Researcher: A tyrosine on one of the target's strands lies beneath the second helix of our 66-residue minibinder. The target is a BACON domain-containing protein from Prevotellaceae, possibly just one domain of it.

Target sequence: MIKMKKHYFLIAAMAASLSLPVSFTSCGSNGSDDGIEAIDAANSVIRMKISLSGDYTKFDPSLSFYAWDLKGKGKDIHTSTGKDVNMIWEQHYGKNPFSTASAQIKGSYSSFSASLILTNSDRQEGKVSIRATVYKDEKVIRDQTLNVEILPSDISTSIGYVPEQGFTKIN

Starting binder: SELEALLSKVKALKKTVIKEIFEFAEEVDDEEDAKEIERFARDIATRFNAAIMFLMSEIYKEEQEQ

Here is the predicted structure of the unmutated complex.
Amino acid sequence: MIKMKKHYFLIAAMAASLSLPVSFTSCGSNGSDDGIEAIDAANSVIRMKISLSGDYTKFDPSLSFYAWDLKGKGKDIHTSTGKDVNMIWEQHYGKNPFSTASAQIKGSYSSFSASLILTNSDRQEGKVSIRATVYKDEKVIRDQTLNVEILPSDISTSIGYVPEQGFTKIN
Amino acid sequence: SELEALLSKVKALKKTVIKEIFEFAEEVDDEEDAKEIERFARDIATRFNAAIMFLMSEIYKEEQEQ
Repeated sequence: MIKMKKHYFLIAAMAASLSLPVSFTSCGSNGSDDGIEAIDAANSVIRMKISLSGDYTKFDPSLSFYAWDLKGKGKDIHTSTGKDVNMIWEQHYGKNPFSTASAQIKGSYSSFSASLILTNSDRQEGKVSIRATVYKDEKVIRDQTLNVEILPSDISTSIGYVPEQGFTKIN
Repeated sequence: SELEALLSKVKALKKTVIKEIFEFAEEVDDEEDAKEIERFARDIATRFNAAIMFLMSEIYKEEQEQ
């Protein structure tokens, strides 16, 4: 039972590892649109803070930050723990409980974003509030909140955040 | 666009893979083994989410160029 199921699990993991970026060089001009302004980071420090409130502890949150440079390579992230990590910084509530975390990058980027995974192993219900605050050189330039209702039927919920675009459900 | 088509395929693949793994974990009798499987699924989902967030950023930039 266990041995066979672990092999299946490993096969599924290999399939998921094929997720690769298609384009890593994009130098398009920025256009303003309603509600979301472009961020000029060339000579700036950008910090993104994600804060959780409400019933988040019911859903074993996993929060990740992502950064790529203009050449499509991983970009160094200075984490709120004081350590630097390249490209992806993942935090799992079950390992080290948290209600807030922040990531900081310097200079131009192709992508700087976060995602939250809420897992509903116990088929509970609850309301989770997610607040994203973005700082450019320590001045707040974004402060947005999303309220999510988790139902017993919602096994896994993923929310993405991009400072230039806002929140998106990315299940 | 090509990027939008790729994003759609990645989202669909993520949904299938993650759903199947979580459903498998529900059938596992040993609670610790089930938790380990769910933890692995969350690690996989993070990799999918990394690609999704990157593609969303690239699509946005592509739209601004056009």

Modeller: That is the target's Tyr66. Every structure and outcome here is a computed prediction, with no laboratory measurement behind it.

Researcher: How does E38D with R39L fare? On the binder's second helix, Glu38 hydrogen-bonds to target Ser121, while Arg39 has no lasting contact.

Modeller: Predicted binding is weaker. The binder shifts, and neither new residue holds the target. Aspartate may be too short to reach Ser121, though the arginine edit could also contribute.

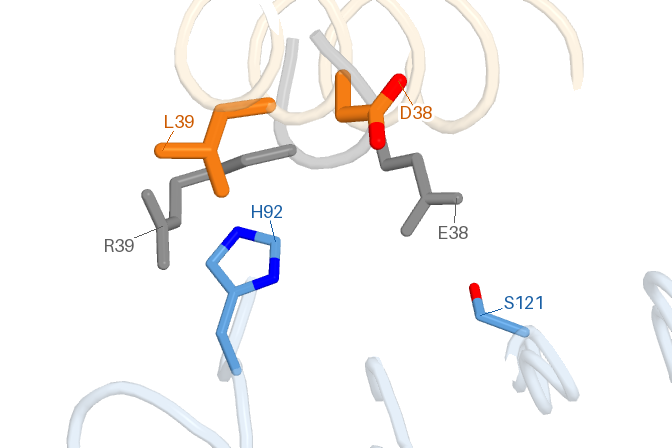
E38D and R39L near target His92 and Ser121, with old side chains gray, new ones orange and target residues blue. Throughout, dashed lines are the polar contacts of just the one model drawn; some don't hold up in repeat predictions, and the text doesn't count them.

Researcher: What about I44V and E65F? Neither of these second-helix residues engages the target.

Modeller: Predicted affinity is essentially unchanged. The replacements also stay unengaged, which probably explains the tolerance.

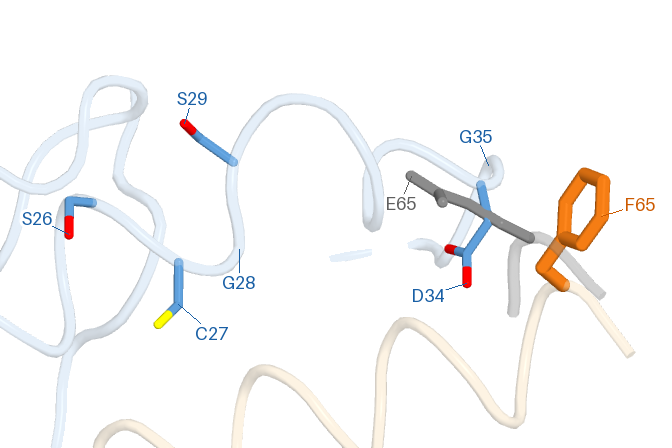
E65F with target Ser26 to Ser29, Asp34 and Gly35.

Researcher: And A50S with E58F? Binder Ala50 rests against target Tyr66, and binder Glu58 hydrogen-bonds to target Ser110.

Modeller: A predicted loss. Ser50 still meets Tyr66, while Phe58 only grazes target Gly28. The binder moves, and its Thr46 and Lys61 give up side-chain hydrogen bonds to target Glu90 and Ser110. A larger, polar residue may fit poorly against the tyrosine, but the two edits cannot be separated.

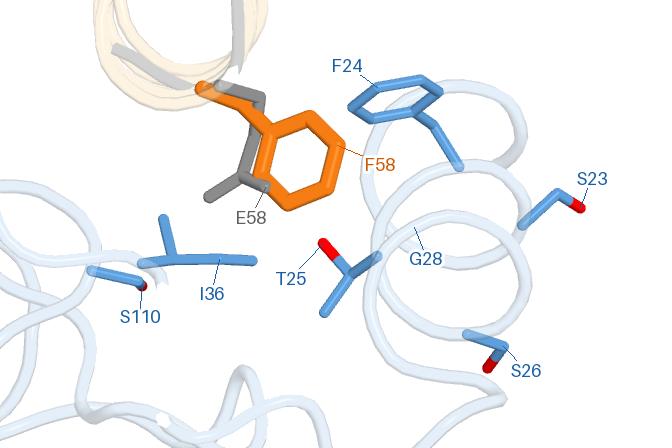
E58F with target Ser23 to Ser26, Gly28, Ile36 and Ser110.

Researcher: Q64R and E65Q change the binder's tail, where neither residue has a stable partner.

Modeller: Predicted binding holds level. Arg64 brushes target Gly35 and Gln65 brushes target Ser32, apparently too lightly to matter.

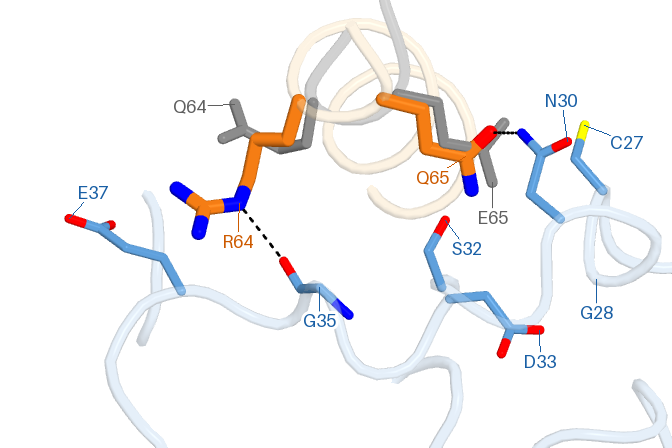
Q64R and E65Q near target Ser32, Asp33, Gly35 and Glu37.

Researcher: What of F22M with F48N? Phe22, on the binder's first helix, lies against target Thr119, Ile155 and Ser156. Phe48, on the second, has no regular contact.

Modeller: Predicted affinity decreases. The binder repositions, Met22 keeps only Ile155, and Asn48 hydrogen-bonds to the backbone of target Ala16. A flexible methionine probably covers this patch less well than a flat ring, although removing Phe48 may also cost something.

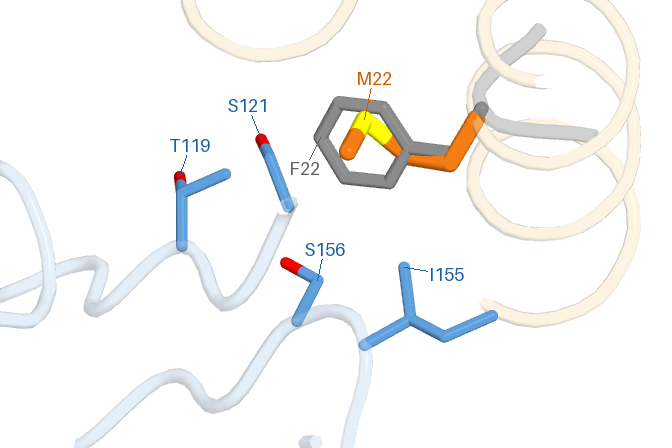
F22M with target Thr119, Ser121, Ile155 and Ser156.

Researcher: Take F40V with R42Y. Binder Phe40 touches target Ala13, and binder Arg42 makes a salt bridge with target Asp60 and a hydrogen bond with His92.

Modeller: This mutant shows a predicted loss. The binding position changes and Val40 loses contact. Tyr42 hydrogen-bonds to target Asp60 and Thr119 and leans on His92 and Ile117. A neutral ring cannot form the salt bridge, which may outweigh those new contacts.

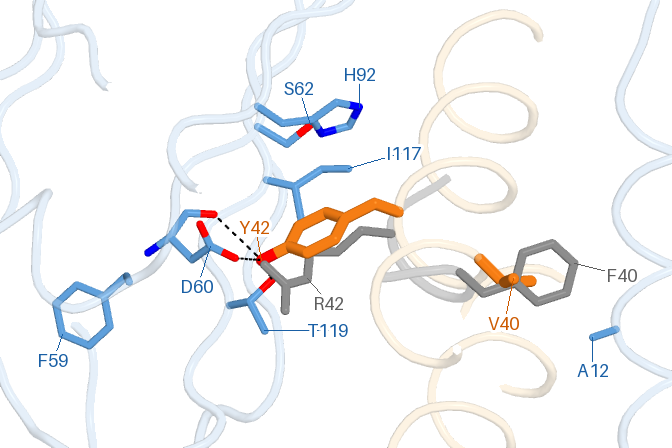
R42Y and F40V with target Ala12, Asp60, His92, Ile117 and Thr119.

Researcher: How about E38T with A50F, replacing the binder's contacts with target Ser121 and Tyr66, respectively?

Modeller: Predicted binding is much weaker. Thr38 only skims target Thr119. Phe50 spreads over target Ser64 to Tyr66 and Ser113 to Ser115, but the binder is displaced and its Thr46 loses hydrogen bonds to target Tyr66 and Glu90. The ring may wedge the helix away from the sheet, with the lost Ser121 bond possibly adding to the cost.

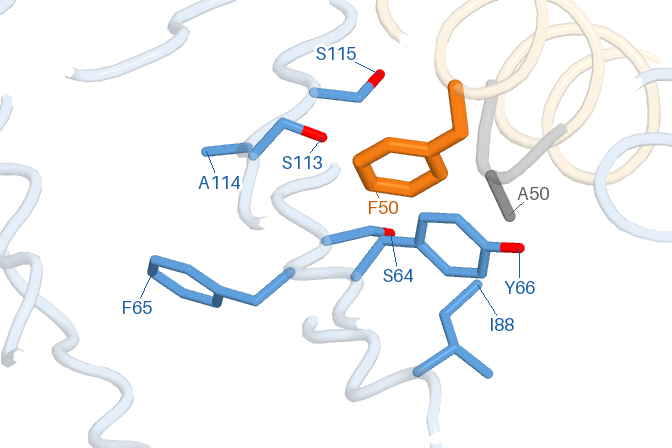
A50F with target Ser64 to Tyr66, Ile88 and Ser113 to Ser115.

Researcher: And F48P with N49D? Binder Phe48 is unengaged, while binder Asn49 touches target Ser115 and Ile170 and hydrogen-bonds to Ser158.

Modeller: A large predicted loss. No reliable binding arrangement emerges, so the contacts cannot explain it. Proline lacks the backbone hydrogen a helix needs and may kink it, while aspartate brings a charge where a neutral amide sat. Either could be responsible.

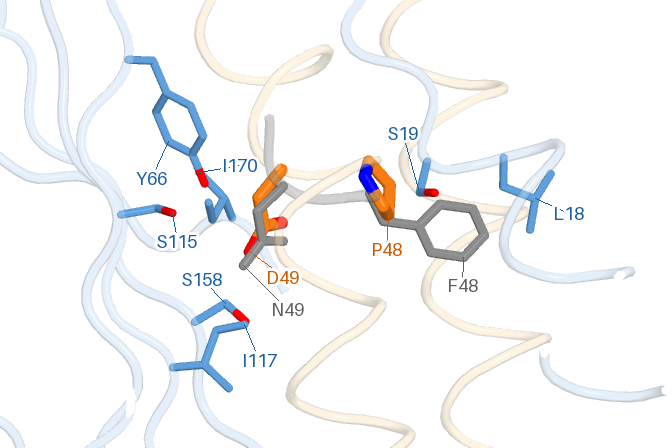
N49D and F48P with target Tyr66, Ser115, Ser158 and Ile170.

Researcher: What happens with A41L and M56I? Binder Ala41 has no target partner. Binder Met56 touches target Thr168, and its backbone hydrogen-bonds to Gln165.

Modeller: Predicted affinity stays about the same. Leu41 is unengaged, and Ile56 makes only glancing contacts around target Thr168. As the binder resettles, its Phe48 meets target Leu18, which may offset the looser fit.

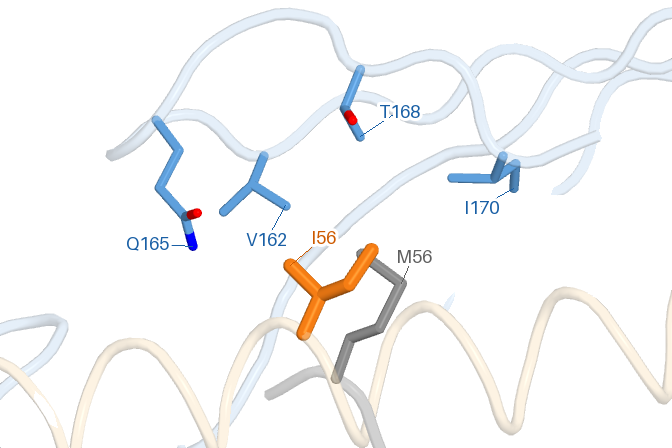
M56I with target Val162, Gln165, Thr168 and Ile170.

Researcher: Consider R42F with A45L. Binder Arg42 holds target Asp60 and His92, and binder Ala45 just reaches target Ile117.

Modeller: Predicted affinity drops. Phe42 lies against His92 and Leu45 against Ile117, but the Asp60 salt bridge is gone. The binder also shifts, breaking the bridge from its Glu26 to target Arg123. Both aromatic replacements of Arg42 accompany losses, suggesting that its charge matters.

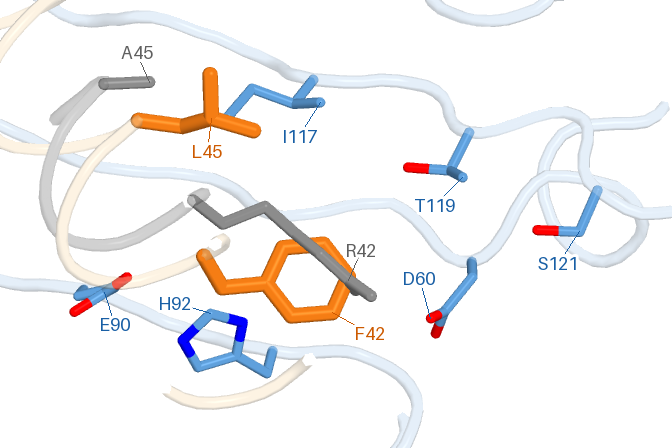
R42F and A45L with target Asp60, His92, Ile117 and Thr119.

Researcher: What about F40L with Q64L? Binder Phe40 touches target Ala13, and Gln64 has no consistent contact.

Modeller: There is no clear predicted change. Leu40 grazes target Ile11, and Leu64 brushes the region around target Ile36. In a shifted arrangement, binder Val17, Phe24 and Ile44 meet target Met14, Met4 and Ala15. The ring at position 40 seems dispensable.

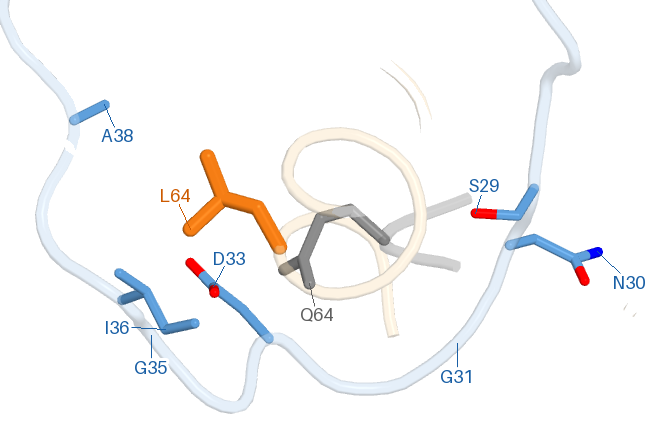
Q64L with target Ser29 to Gly31, Asp33, Ile36 and Ala38.

Researcher: How do A50G and M53L fare? Both binder residues touch target Tyr66, and Met53 also reaches Ser113, Gly160, Tyr161 and Ile170.

Modeller: A predicted gain, making this the best design so far, so both edits carry forward. Gly50 has only faint contact with target Tyr66 and Ser17, and Leu53 keeps methionine's partners except Tyr161. The binder resettles, with its Phe54 against target Ser111, although its Thr46 and Glu58 lose hydrogen bonds to target Glu90 and Ser110. Less bulk at 50 and a compact hydrophobe at 53 may seat the helix better, but neither edit is tested alone.

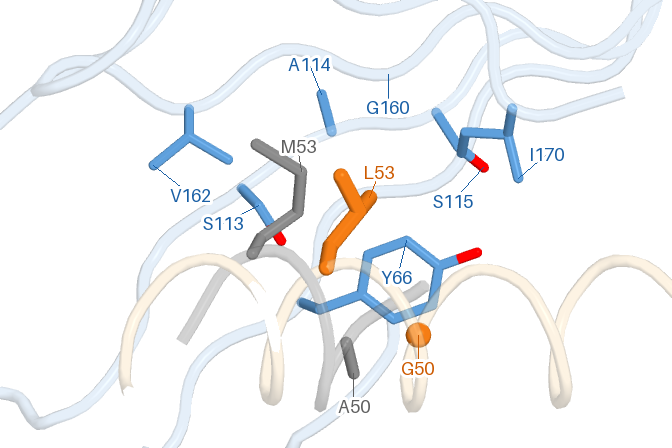
M53L and A50G with target Tyr66, Ser113, Gly160 and Ile170.

Researcher: On that design, what do E26H and L55E do? Binder Glu26 forms a salt bridge with target Arg123, and binder Leu55 now touches target Leu10.

Modeller: Predicted binding weakens. The binder moves, leaving His26 in marginal contact with Arg123 and Glu55 with target Ser23. Histidine cannot supply the negative charge, and glutamate suits a leucine neighbour poorly, so both plausibly contribute.

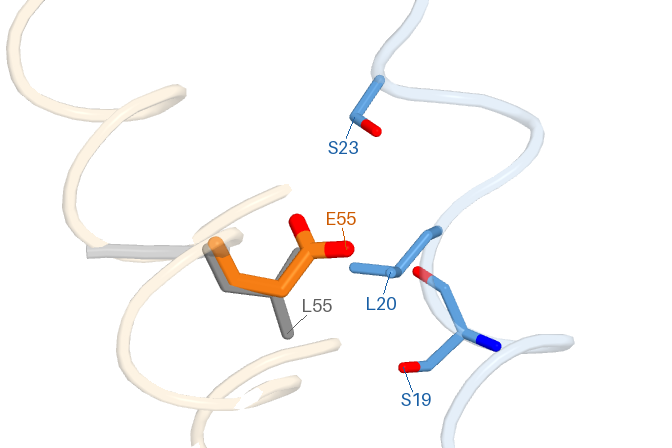
L55E with target Ser19, Leu20 and Ser23, the old binder laid onto the new pose.

Researcher: And E23Y with Y60R? Glu23, on the binder's first helix, is unengaged, while binder Tyr60 lies along target Glu164 and Gln165.

Modeller: Predicted affinity is comparable to the best design so far. Tyr23 reaches target Ile155, and Arg60 keeps the old tyrosine's partners without forming a salt bridge. A long side chain may be enough there.

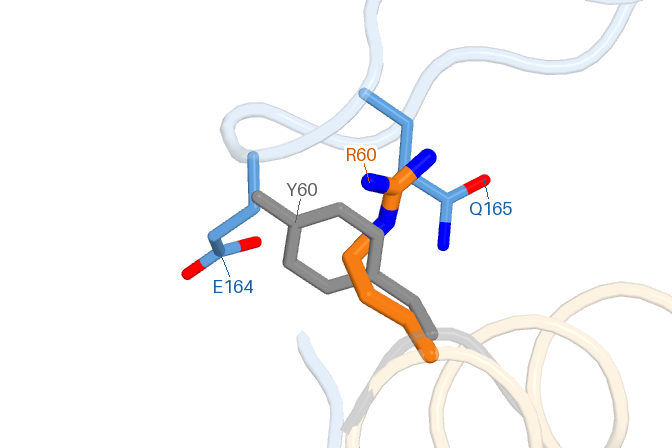
Y60R with target Glu164 and Gln165.

Researcher: What of K14Q with E58L? Lys14, on the binder's first helix, hydrogen-bonds to target Ser158 and the backbone of Asn171. Binder Glu58 now sits against target Leu10.

Modeller: Predicted binding is stronger, and this mutant becomes the best design so far, keeping both edits. Gln14 hydrogen-bonds to Ser158 and Asn171, while Leu58 lightly meets target His7, Leu10 and Ile11. Binder Lys15 and Ala45 gain contact with target Asn171 and Ile117, though binder Arg47 loses its bridge to target Glu90. A neutral amide may suit those polar partners, and removing a charge beside the target's hydrophobic helix may help too.

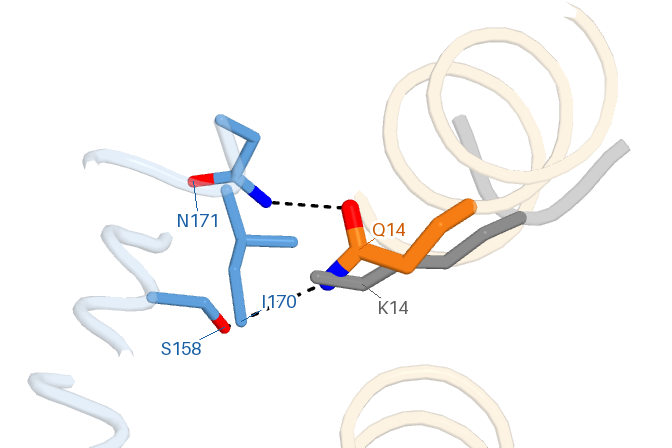
K14Q with target Ser158, Ile170 and Asn171.

Researcher: How about F22Y with K61E? Binder Phe22 covers target Thr119, Ile155 and Ser156, and binder Lys61 lies against target Ile36 and Ser110.

Modeller: Predicted affinity falls. Tyr22 keeps the same partners, but Glu61 loses touch with the target, and the new contacts of binder Lys15 and Ala45 disappear. Shortening Lys61 and reversing its charge looks the likelier cause, though the added hydroxyl at 22 could matter.

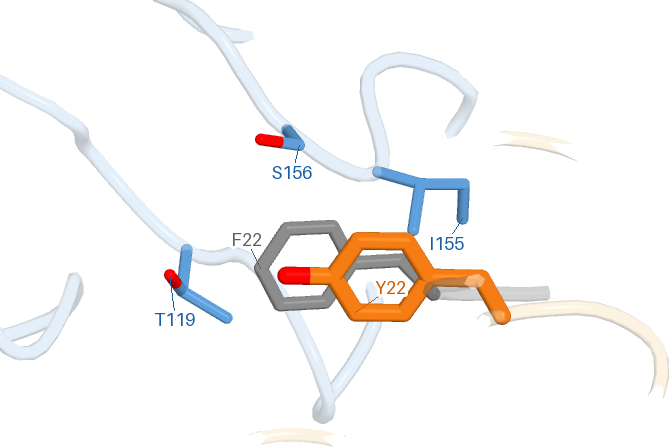
F22Y with target Thr119, Ile155 and Ser156.

Researcher: Which design is best overall?

Modeller: The one carrying K14Q, A50G, M53L and E58L. It is a large predicted gain over the start, with a confidently modelled interface.

Final binder: SELEALLSKVKALQKTVIKEIFEFAEEVDDEEDAKEIERFARDIATRFNGAILFLMSLIYKEEQEQ

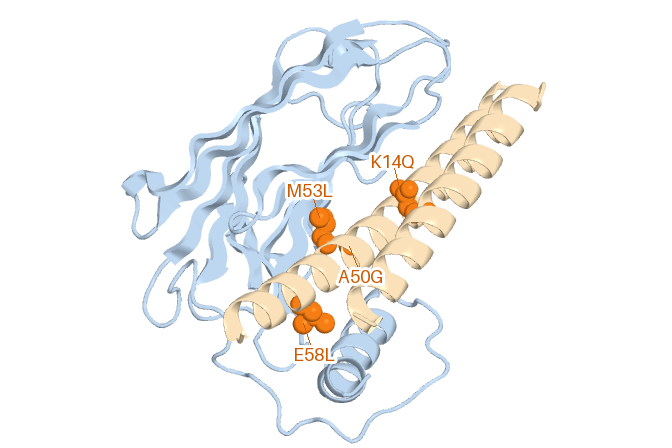
The final complex, with the target pale blue, the binder pale orange and the changed side chains as orange spheres.

Researcher: So what does this target want from a binder?

Modeller: Edits come in pairs, so single-position preferences are inferences. The predictions favor a helix lying close over target Tyr66, with binder Thr46 against the ring, glycine at 50 and leucine at 53. Binder Phe54 and Leu55 offer hydrophobic surface to the target's helix at Leu10, Ile11 and Met14, with leucine favored nearby at 58.

Around that core, they favor neutral amides at binder positions 14 and 49 for target Ser158, and phenylalanine at 22 for target Thr119 and Ile155. Binder Arg42 and Glu26 supply opposite charges for target Asp60 and Arg123, Glu38 reaches target Ser121, and Lys61 reaches target Ile36 and Ser110.

They disfavor bulk at binder position 50, proline within the second helix, shorter side chains at 38, acids at 55 or 61, and giving up either salt bridge. Binder positions 44, 64 and 65 tolerate the edits tried, with no predicted gain.